Side-chain replacements in a minibinder against a Pseudomonas HEAT repeat protein

A surface that mixes charged and oily groups poses a chemical problem: a binder must cover the nonpolar atoms without leaving nearby polar ones cut off from both water and a partner. This site, on a HEAT repeat domain-containing protein from Pseudomonas, placed a row of aspartates beside a methionine and a phenylalanine, with arginines close by.

Target sequence: MTMRYHDPSLDHDKAVRYLATTDRSKVTEALISIGLNEMDGGWAQNTCFQFIGHPDDDIASAAIVAIGHIARRFGEIDMTKIIPAFEQARRRGTALSASVNDAMDDIEMFT

Starting binder sequence: SMRIPKILAEFKEYAAKKFRRKGLKFDVFIKENKKHGAYDVTYAGKKLTYTFQFDIADLEAMTKKEVKNALLESLLYVIHLALKQ

This is the structural model for those sequences.
């Protein structure tokens, strides 16, 4: 059994506060919450985009997964920014490559 | 019309990928239920099996995006239950 998958539901102000901390777990939770819940697709996309290059693989992975969630929720994503960032993330290792594949499946199905 | 069957075929592959990427062992089956004028979408796991029935008339009245979102809701429900316990 895995309890790894958990759907956070932070309000906007709390998500913003969590993103500003040095607590990796809170940053990760905020990114997933933004991907799943934020009503402003442009803000959500731009915010998650800023974390794709993050040196912590768990944070970068959460940002990538959140981009996939945004794509499936809104049916659109800025591919001109996302594709280069995803390709750079793939080069960092297999964990981020798997997250990129997962997000690209969402983008291909829902956009 | 081939609109709905094409979306269902694409969704079946997407759902199988989602289960695989999450380490969940579910098979996805889609079957037309002509008696009820619907498609049955079945997610068959080792311990649990879930079937969602989608009326064809309802699907044909929806946009492509609405159809995909309705299908996605059924998948996310099953994933949530599978990951919960």
């Amino acid at each position: 059994m895995t309890m790894r998958y958990h759907d956070p539901s932070l309000d906007h102000d709390k998500a913003v506060r969590y993103l500003a901390t040095t607590d990796r777990s809170k940053v990760t939770e905020a990114l997933i919450s933004i991907g799943l819940n934020e009503m402003d697709g442009g803000w959500a996309q731009n915010t998650c985009f800023q974390f794709i290059g993050h040196p912590d693989d768990d944070i970068a992975s959460a940002a990538i997964v959140a981009i996939g969630h945004i794509a499936r929720r809104f049916g659109e994503i800025d591919m001109t920014k996302i594709i280069p960032a995803f390709e750079q993330a793939r080069r960092r290792g297999t964990a981020l490559s798997a997250s990129v594949n997962d997000a690209m499946d969402d983008i291909e199905m829902f956009t | 019309s081939m609109r709905i069957p094409k979306i269902l075929a694409e969704f079946k592959e997407y759902a199988a990928k989602k289960f695989r990427r999450k380490g969940l062992k579910f098979d996805v089956f889609i079957k037309e239920n002509k008696k009820h004028g619907a498609y049955d979408v079945t997610y068959a796991g080792k311990k649990l099996t879930y079937t969602f029935q989608f009326d064809i008339a309802d699907l044909e009245a929806m946009t492509k995006k609405e159809v995909k979102n309705a299908l996605l809701e059924s998948l996310l429900y099953v994933i949530h239950l599978a990951l919960k316990q």

The 85-residue binder faced the site with helices 1 and 3. Each variant was made from the parent sequence, meaning the best design up to that point, and compared with it. All structures and all gains, losses and ties described here were computed, not measured.

Variant 1. The replacements Y14T and K17N, both in helix 1, were predicted to diminish binding sharply. In the parent sequence, Y14 lay against target D105, D106, M109 and F110 and hydrogen-bonded to D106, while K17 formed a salt bridge with target D105. The variant could not be placed reliably on the target. Losing the ring, the charge or both may have been responsible.

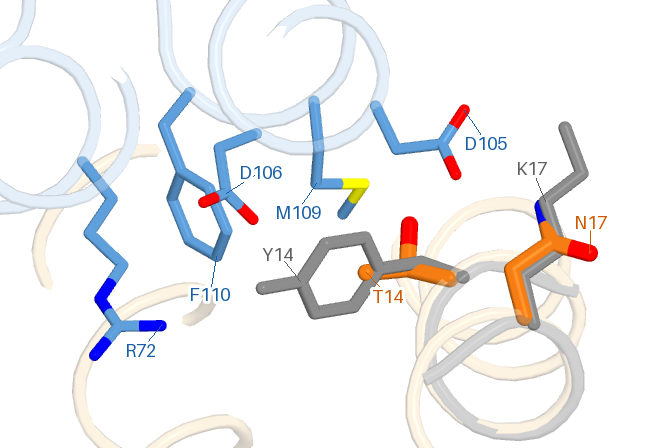
Y14T and K17N laid onto the parent pose near target R72, D105, D106, M109 and F110, with old side chains gray, new ones orange and target residues blue. Dashes in these pictures mark polar contacts in a single prediction; the description keeps to bonds found in a majority of the models.

Variant 2. Y14M alone gave a far poorer predicted binder, again without a dependable model of the complex. Methionine is hydrophobic but has neither a flat ring nor a hydroxyl, which suggested that nonpolar bulk was not enough where target D106 met M109 and F110.

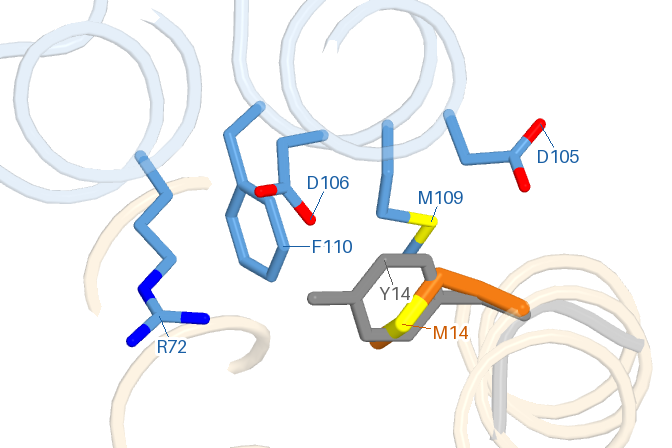
Y14M laid onto the parent pose near target R72, D105, D106, M109 and F110.

Variant 3. With N69Q in helix 3, predicted affinity increased. The asparagine had only grazed target R72 and F110, whereas glutamine hydrogen-bonded to the backbone of R72. Its extra methylene probably brought the amide within reach. Binder R21 also gained a salt bridge with target D102, and this variant became the parent sequence.

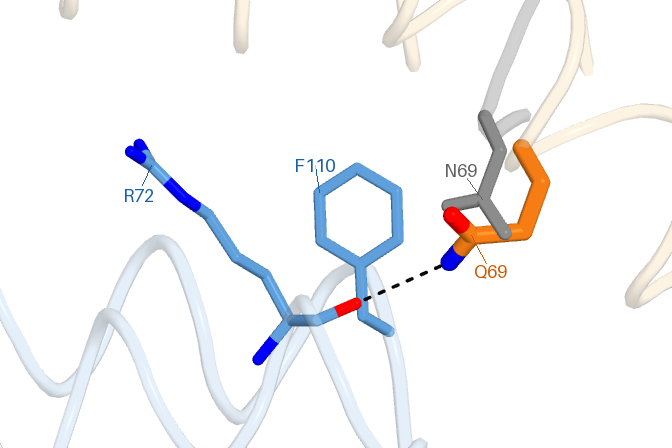
N69Q with target R72 and F110.

Variant 4. Together, F11M in helix 1 and L83F in helix 3 were predicted to destabilize the complex. Position 11 kept its contact with target M109 and added F110, while position 83 moved from target Y5 to M3. Elsewhere, binder Y14 lost its packing against target D106, R21 its bridge to target D102, and K65 its hydrogen bond to the backbone of target F74. Those losses may explain the result, though they could not be assigned to either replacement.

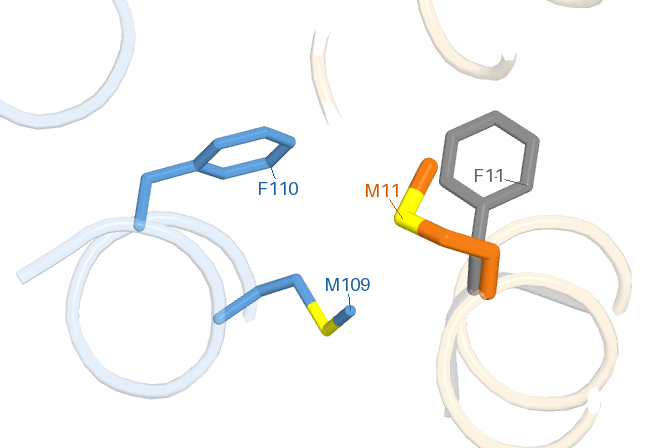
F11M with target M109 and F110.

Variant 5. The charge reversal K18D in helix 1 lowered predicted affinity. Lysine had bridged target D102 and D106 while sitting near the like charge of target R72. Aspartate paired with R72 instead, and binder R21 shifted from target N101 and D105 toward D106 and the backbone of D102. Complementing the aspartates apparently mattered more than relieving repulsion from the arginine.

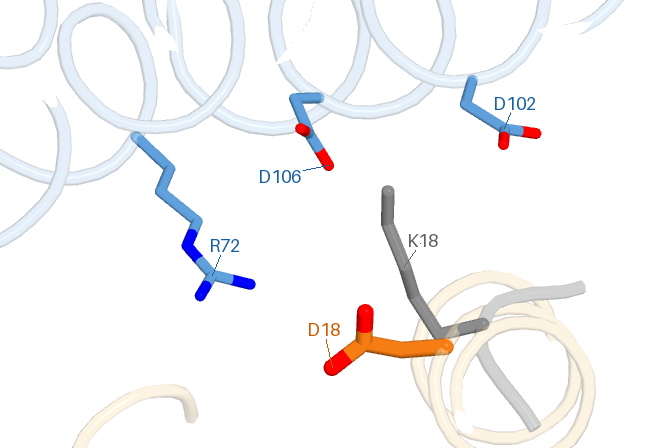
K18D with target R72, D102 and D106.

Variant 6. A variant combining K17R in helix 1 with Y50E in strand 3 was predicted to bind better. Arginine kept the salt bridge to target D105 and also packed against that residue, as its broad guanidinium group allows. Position 50 had no consistent target contact before or after. Neither replacement was tested alone, so the credit remained shared, and both entered the parent sequence.

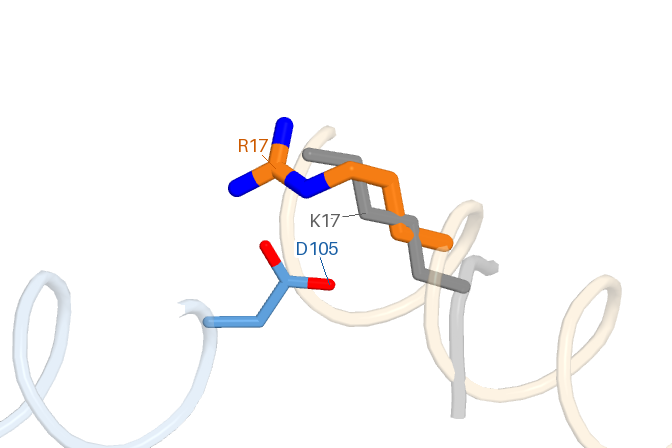
K17R with target D105.

Variant 7. R21K in helix 1 and K84R in helix 3 yielded a poorer predicted binder. R21 had rested against target N101 and D102 and bridged D105. Lysine still packed against D102, bridged both aspartates and hydrogen-bonded to the backbone of N101. At position 84, lysine had been near the like charge of target R4, whereas arginine made no lasting contact. These seemingly favorable changes did not explain the outcome.

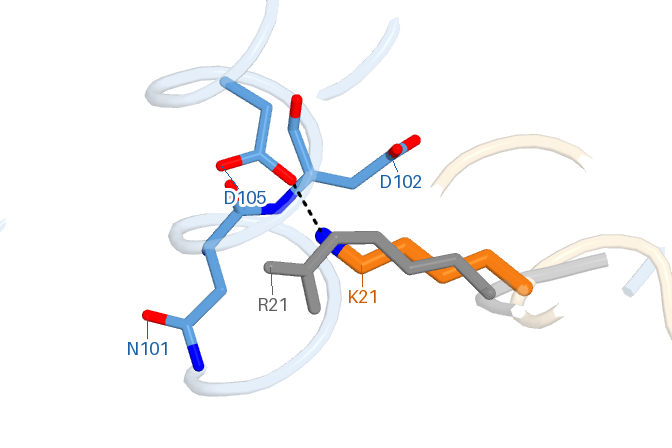
R21K with target N101, D102 and D105.

Variant 8. Y14Q caused a steep decrease in predicted affinity, and no trustworthy binding arrangement emerged. Glutamine can donate a hydrogen bond, as tyrosine did to target D106, but offers little surface for target M109 and F110. Polarity alone therefore seemed as inadequate here as hydrophobicity alone.

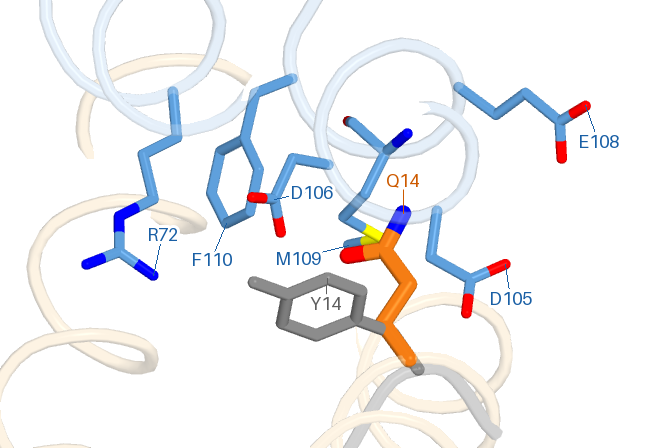
Y14Q laid onto the parent pose near target R72, D105, D106, E108, M109 and F110.

Variant 9. Pairing F11W in helix 1 with H80Y in helix 3 was predicted to diminish binding. Tryptophan reached target F110 as well as M109, and tyrosine lay against target Y5 as histidine had. As in variant 4, binder Y14 lost its packing against target D106. A residue at position 11 that extends toward F110 may disturb Y14, although both variants carried a second replacement.

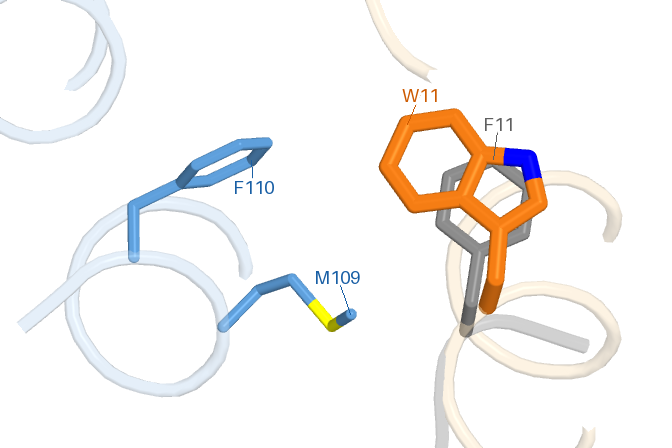
F11W with target M109 and F110.

Variant 10. The Y14I variant was predicted to bind much worse. Its position on the target was too uncertain for new contacts to be read. Short, branched isoleucine presumably could not span target D105, D106, M109 and F110 as tyrosine had, and its side chain offered no hydrogen bond.

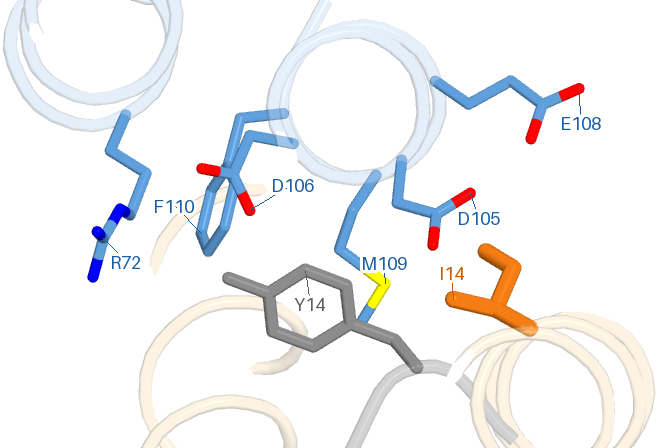
Y14I with target R72, D105, D106, E108, M109 and F110.

Variant 11. I7K, in helix 1, was predicted to destabilize the complex. Isoleucine had lightly brushed target M109, lysine found no regular partner, and binder E10 lost its own contact with M109. The isoleucine may have helped to position this part of the helix despite contributing little direct contact.

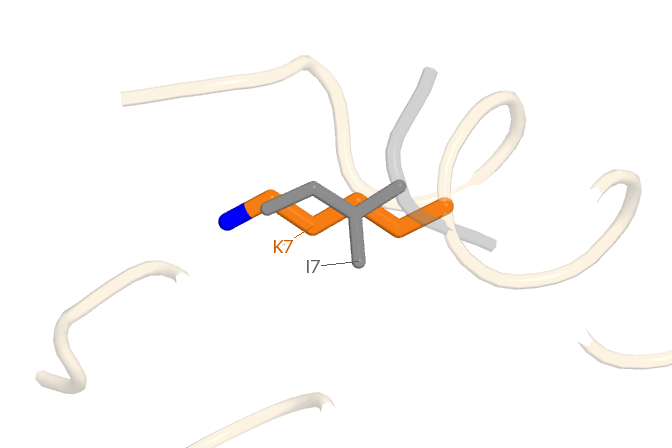
I7K, with no target residue near enough to be drawn.

Variant 12. K65L, in helix 3, was predicted to boost binding. Lysine had hydrogen-bonded to the backbone of target F74, whereas leucine settled against the adjacent loop residue, G75. Binder Q69 gained a hydrogen bond to the backbone of target R73, while R17 lost its packing against target D105 but kept the salt bridge. Glycine leaves the main chain accessible, and leucine may have fitted there in a way that also seated Q69 better. The replacement joined the parent sequence.

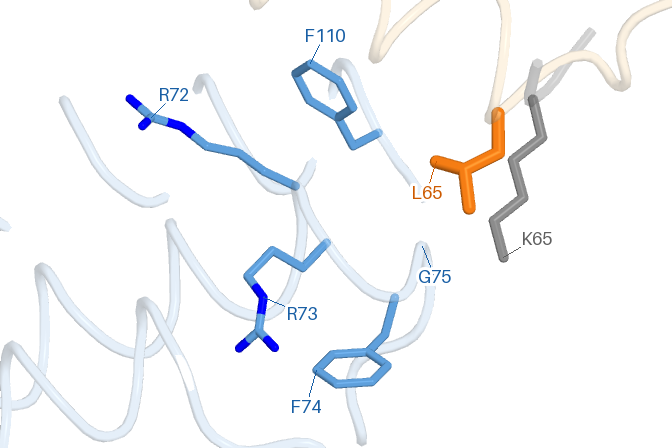
K65L with target R72, R73, F74, G75 and F110.

Variant 13. E10K in helix 1 left predicted affinity essentially unchanged, and the parent sequence was retained. Both side chains leaned on target M109. That contact probably depended on the methylene groups they share, with little regard for the charge at the tip.

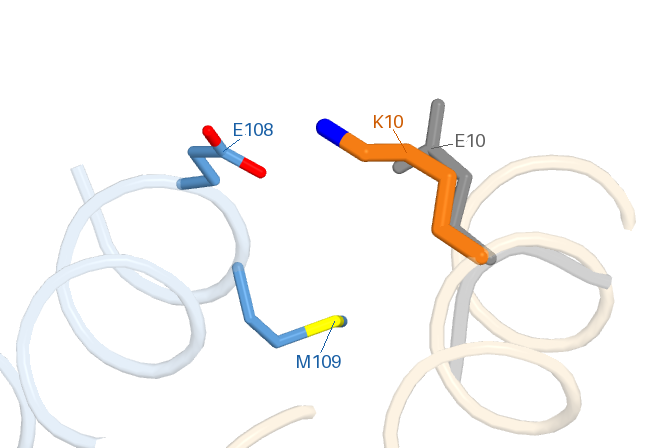
E10K with target E108 and M109.

Variant 14. With L76W in helix 3, the design was predicted to bind worse. Leucine had made only marginal contact with target R4 and R72, while tryptophan lay against both. Aromatic rings often pair well with arginine, so the contacts gave no clear reason for the decline.

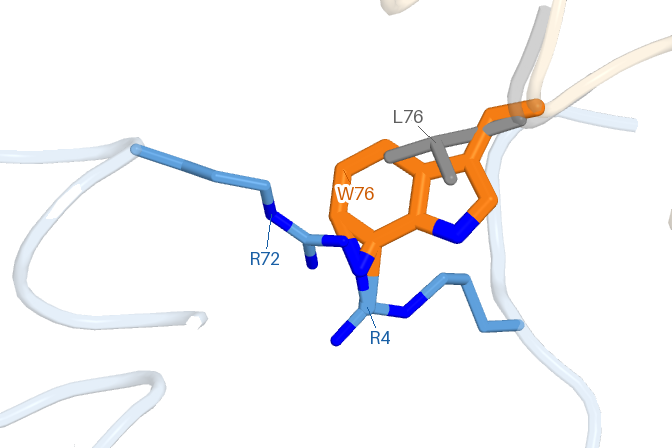
L76W with target R4 and R72.

Variant 15. L72Y in helix 3 produced a comparable predicted binder and was not carried forward. Like leucine, tyrosine sat against target R72 and F110. Binder L65 gained contact with target F110, and K18 was no longer close to target R72, without a net benefit. The position appeared to accept either an aliphatic or an aromatic side chain.

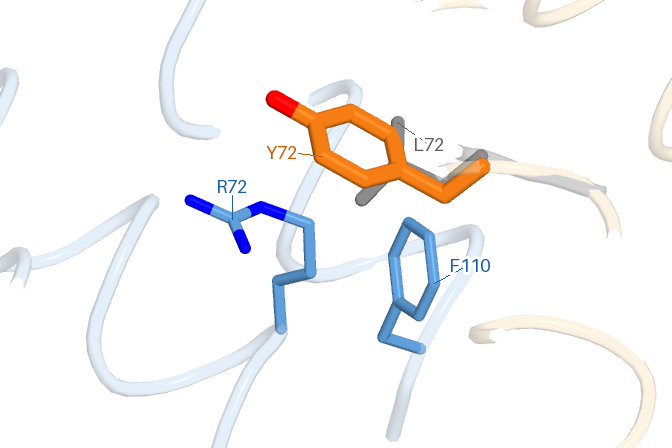
Binder L72Y with target R72 and F110.

Variant 16. M2E and E10K, both in helix 1, had no appreciable effect on predicted binding, and neither was kept. Position 2 made no persistent target contact in either form. K10 preserved the contact with target M109 and added a hydrogen bond to the backbone of target E108, while binder H80 lost contact with target Y5. These changes may have been minor or may have offset each other.

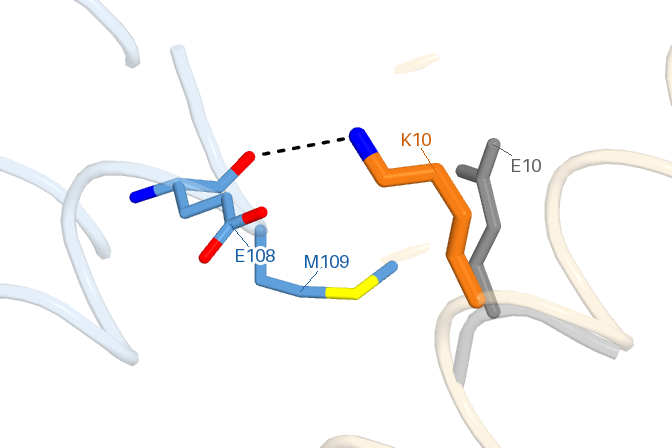
E10K with target E108 and M109.

Variant 17. Y14L in helix 1 and L76E in helix 3 were predicted to destabilize the complex greatly. Leucine retained contact with target D105 and M109 but not D106 or F110, and glutamate turned a faint contact with target R72 into a salt bridge. The binder shifted, with its R17, K18 and K22 gaining bridges to target E108, D105 and D102, respectively. Meanwhile E10 left target M109, and K18 lost a hydrogen bond to the backbone of target D102. The other Y14 variants made the missing tyrosine the likelier cause, although L76E was not isolated.

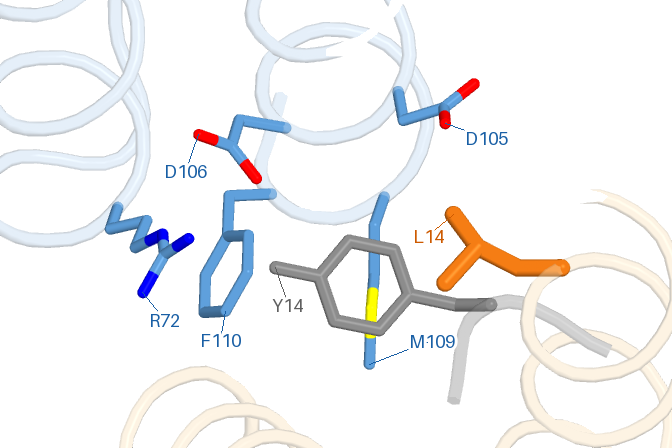
Y14L with target R72, D105, D106, M109 and F110.

Variant 18. After Q69E in helix 3, predicted affinity decreased sharply. Glutamine had hydrogen-bonded to the backbone of target R72 and R73, but glutamate only skimmed those residues and F110. Although nearly the same shape, a carboxylate cannot donate hydrogen bonds to backbone carbonyls as an amide can, which probably accounted for the loss.

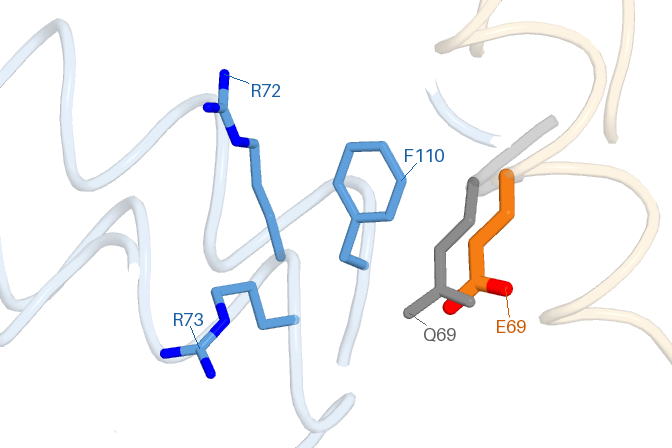
Q69E with target R72, R73 and F110.

Variant 19. Q69V made the design a much poorer predicted binder. The backbone hydrogen bonds gave way to glancing contacts with target R72 and F110, and binder H80 came away from target Y5. Taken with the asparagine and glutamate results, this suggested that position 69 needed both reach and a hydrogen-bond donor.

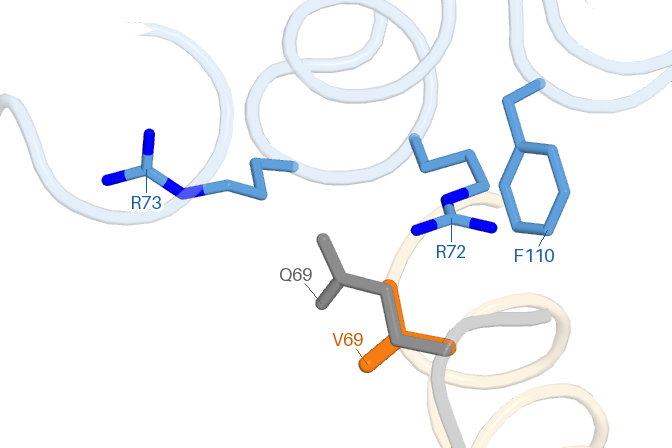
Q69V with target R72, R73 and F110.

The best design overall was variant 12, which carried K17R, Y50E, K65L and N69Q. It was predicted to bind far better than the starting sequence, and its interface was modelled with confidence.

Final binder sequence: SMRIPKILAEFKEYAARKFRRKGLKFDVFIKENKKHGAYDVTYAGKKLTETFQFDIADLEAMTKLEVKQALLESLLYVIHLALKQ

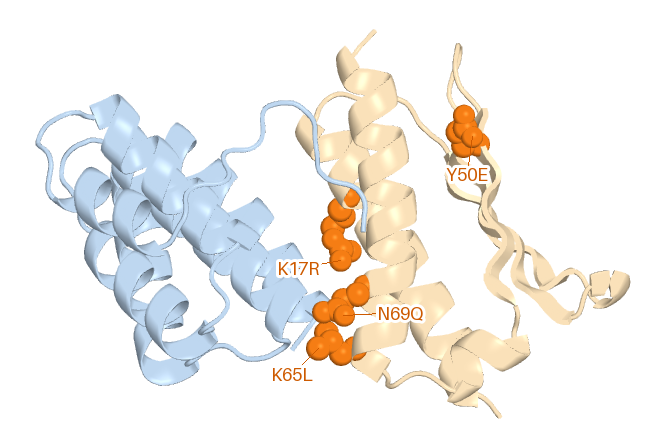
The whole final complex, with the target pale blue, the binder pale orange and side chains that differ from the start shown as orange spheres.

On binder helix 1, the predictions favored tyrosine at position 14, where one side chain could cover target M109 and F110 and hydrogen-bond to D106. Around it they favored positive residues, R17, K18 and R21, facing target D102, D105 and D106. The preference for arginine at 17 and 21 came only from paired replacements, as did the support for E50 and F11. Binder I7 and F11 were best left in place beside target M109, whereas position 10 accepted either glutamate or lysine.

On helix 3, the predictions favored glutamine at 69 to reach the backbone of target R72 and R73, leucine at 65 against target G75, and leucine or tyrosine at 72 against target R72 and F110. Binder K68, which was never varied, contacted target M109 and F110, and H80 lay against target Y5. The clearest changes to avoid were the loss of Y14 or Q69, followed by aspartate at 18, lysine at 7 and tryptophan at 76. Added bulk or extra salt bridges did not reliably raise predicted affinity, and the better designs kept the central tyrosine and its basic neighbors while fitting more closely to the target's exposed backbone.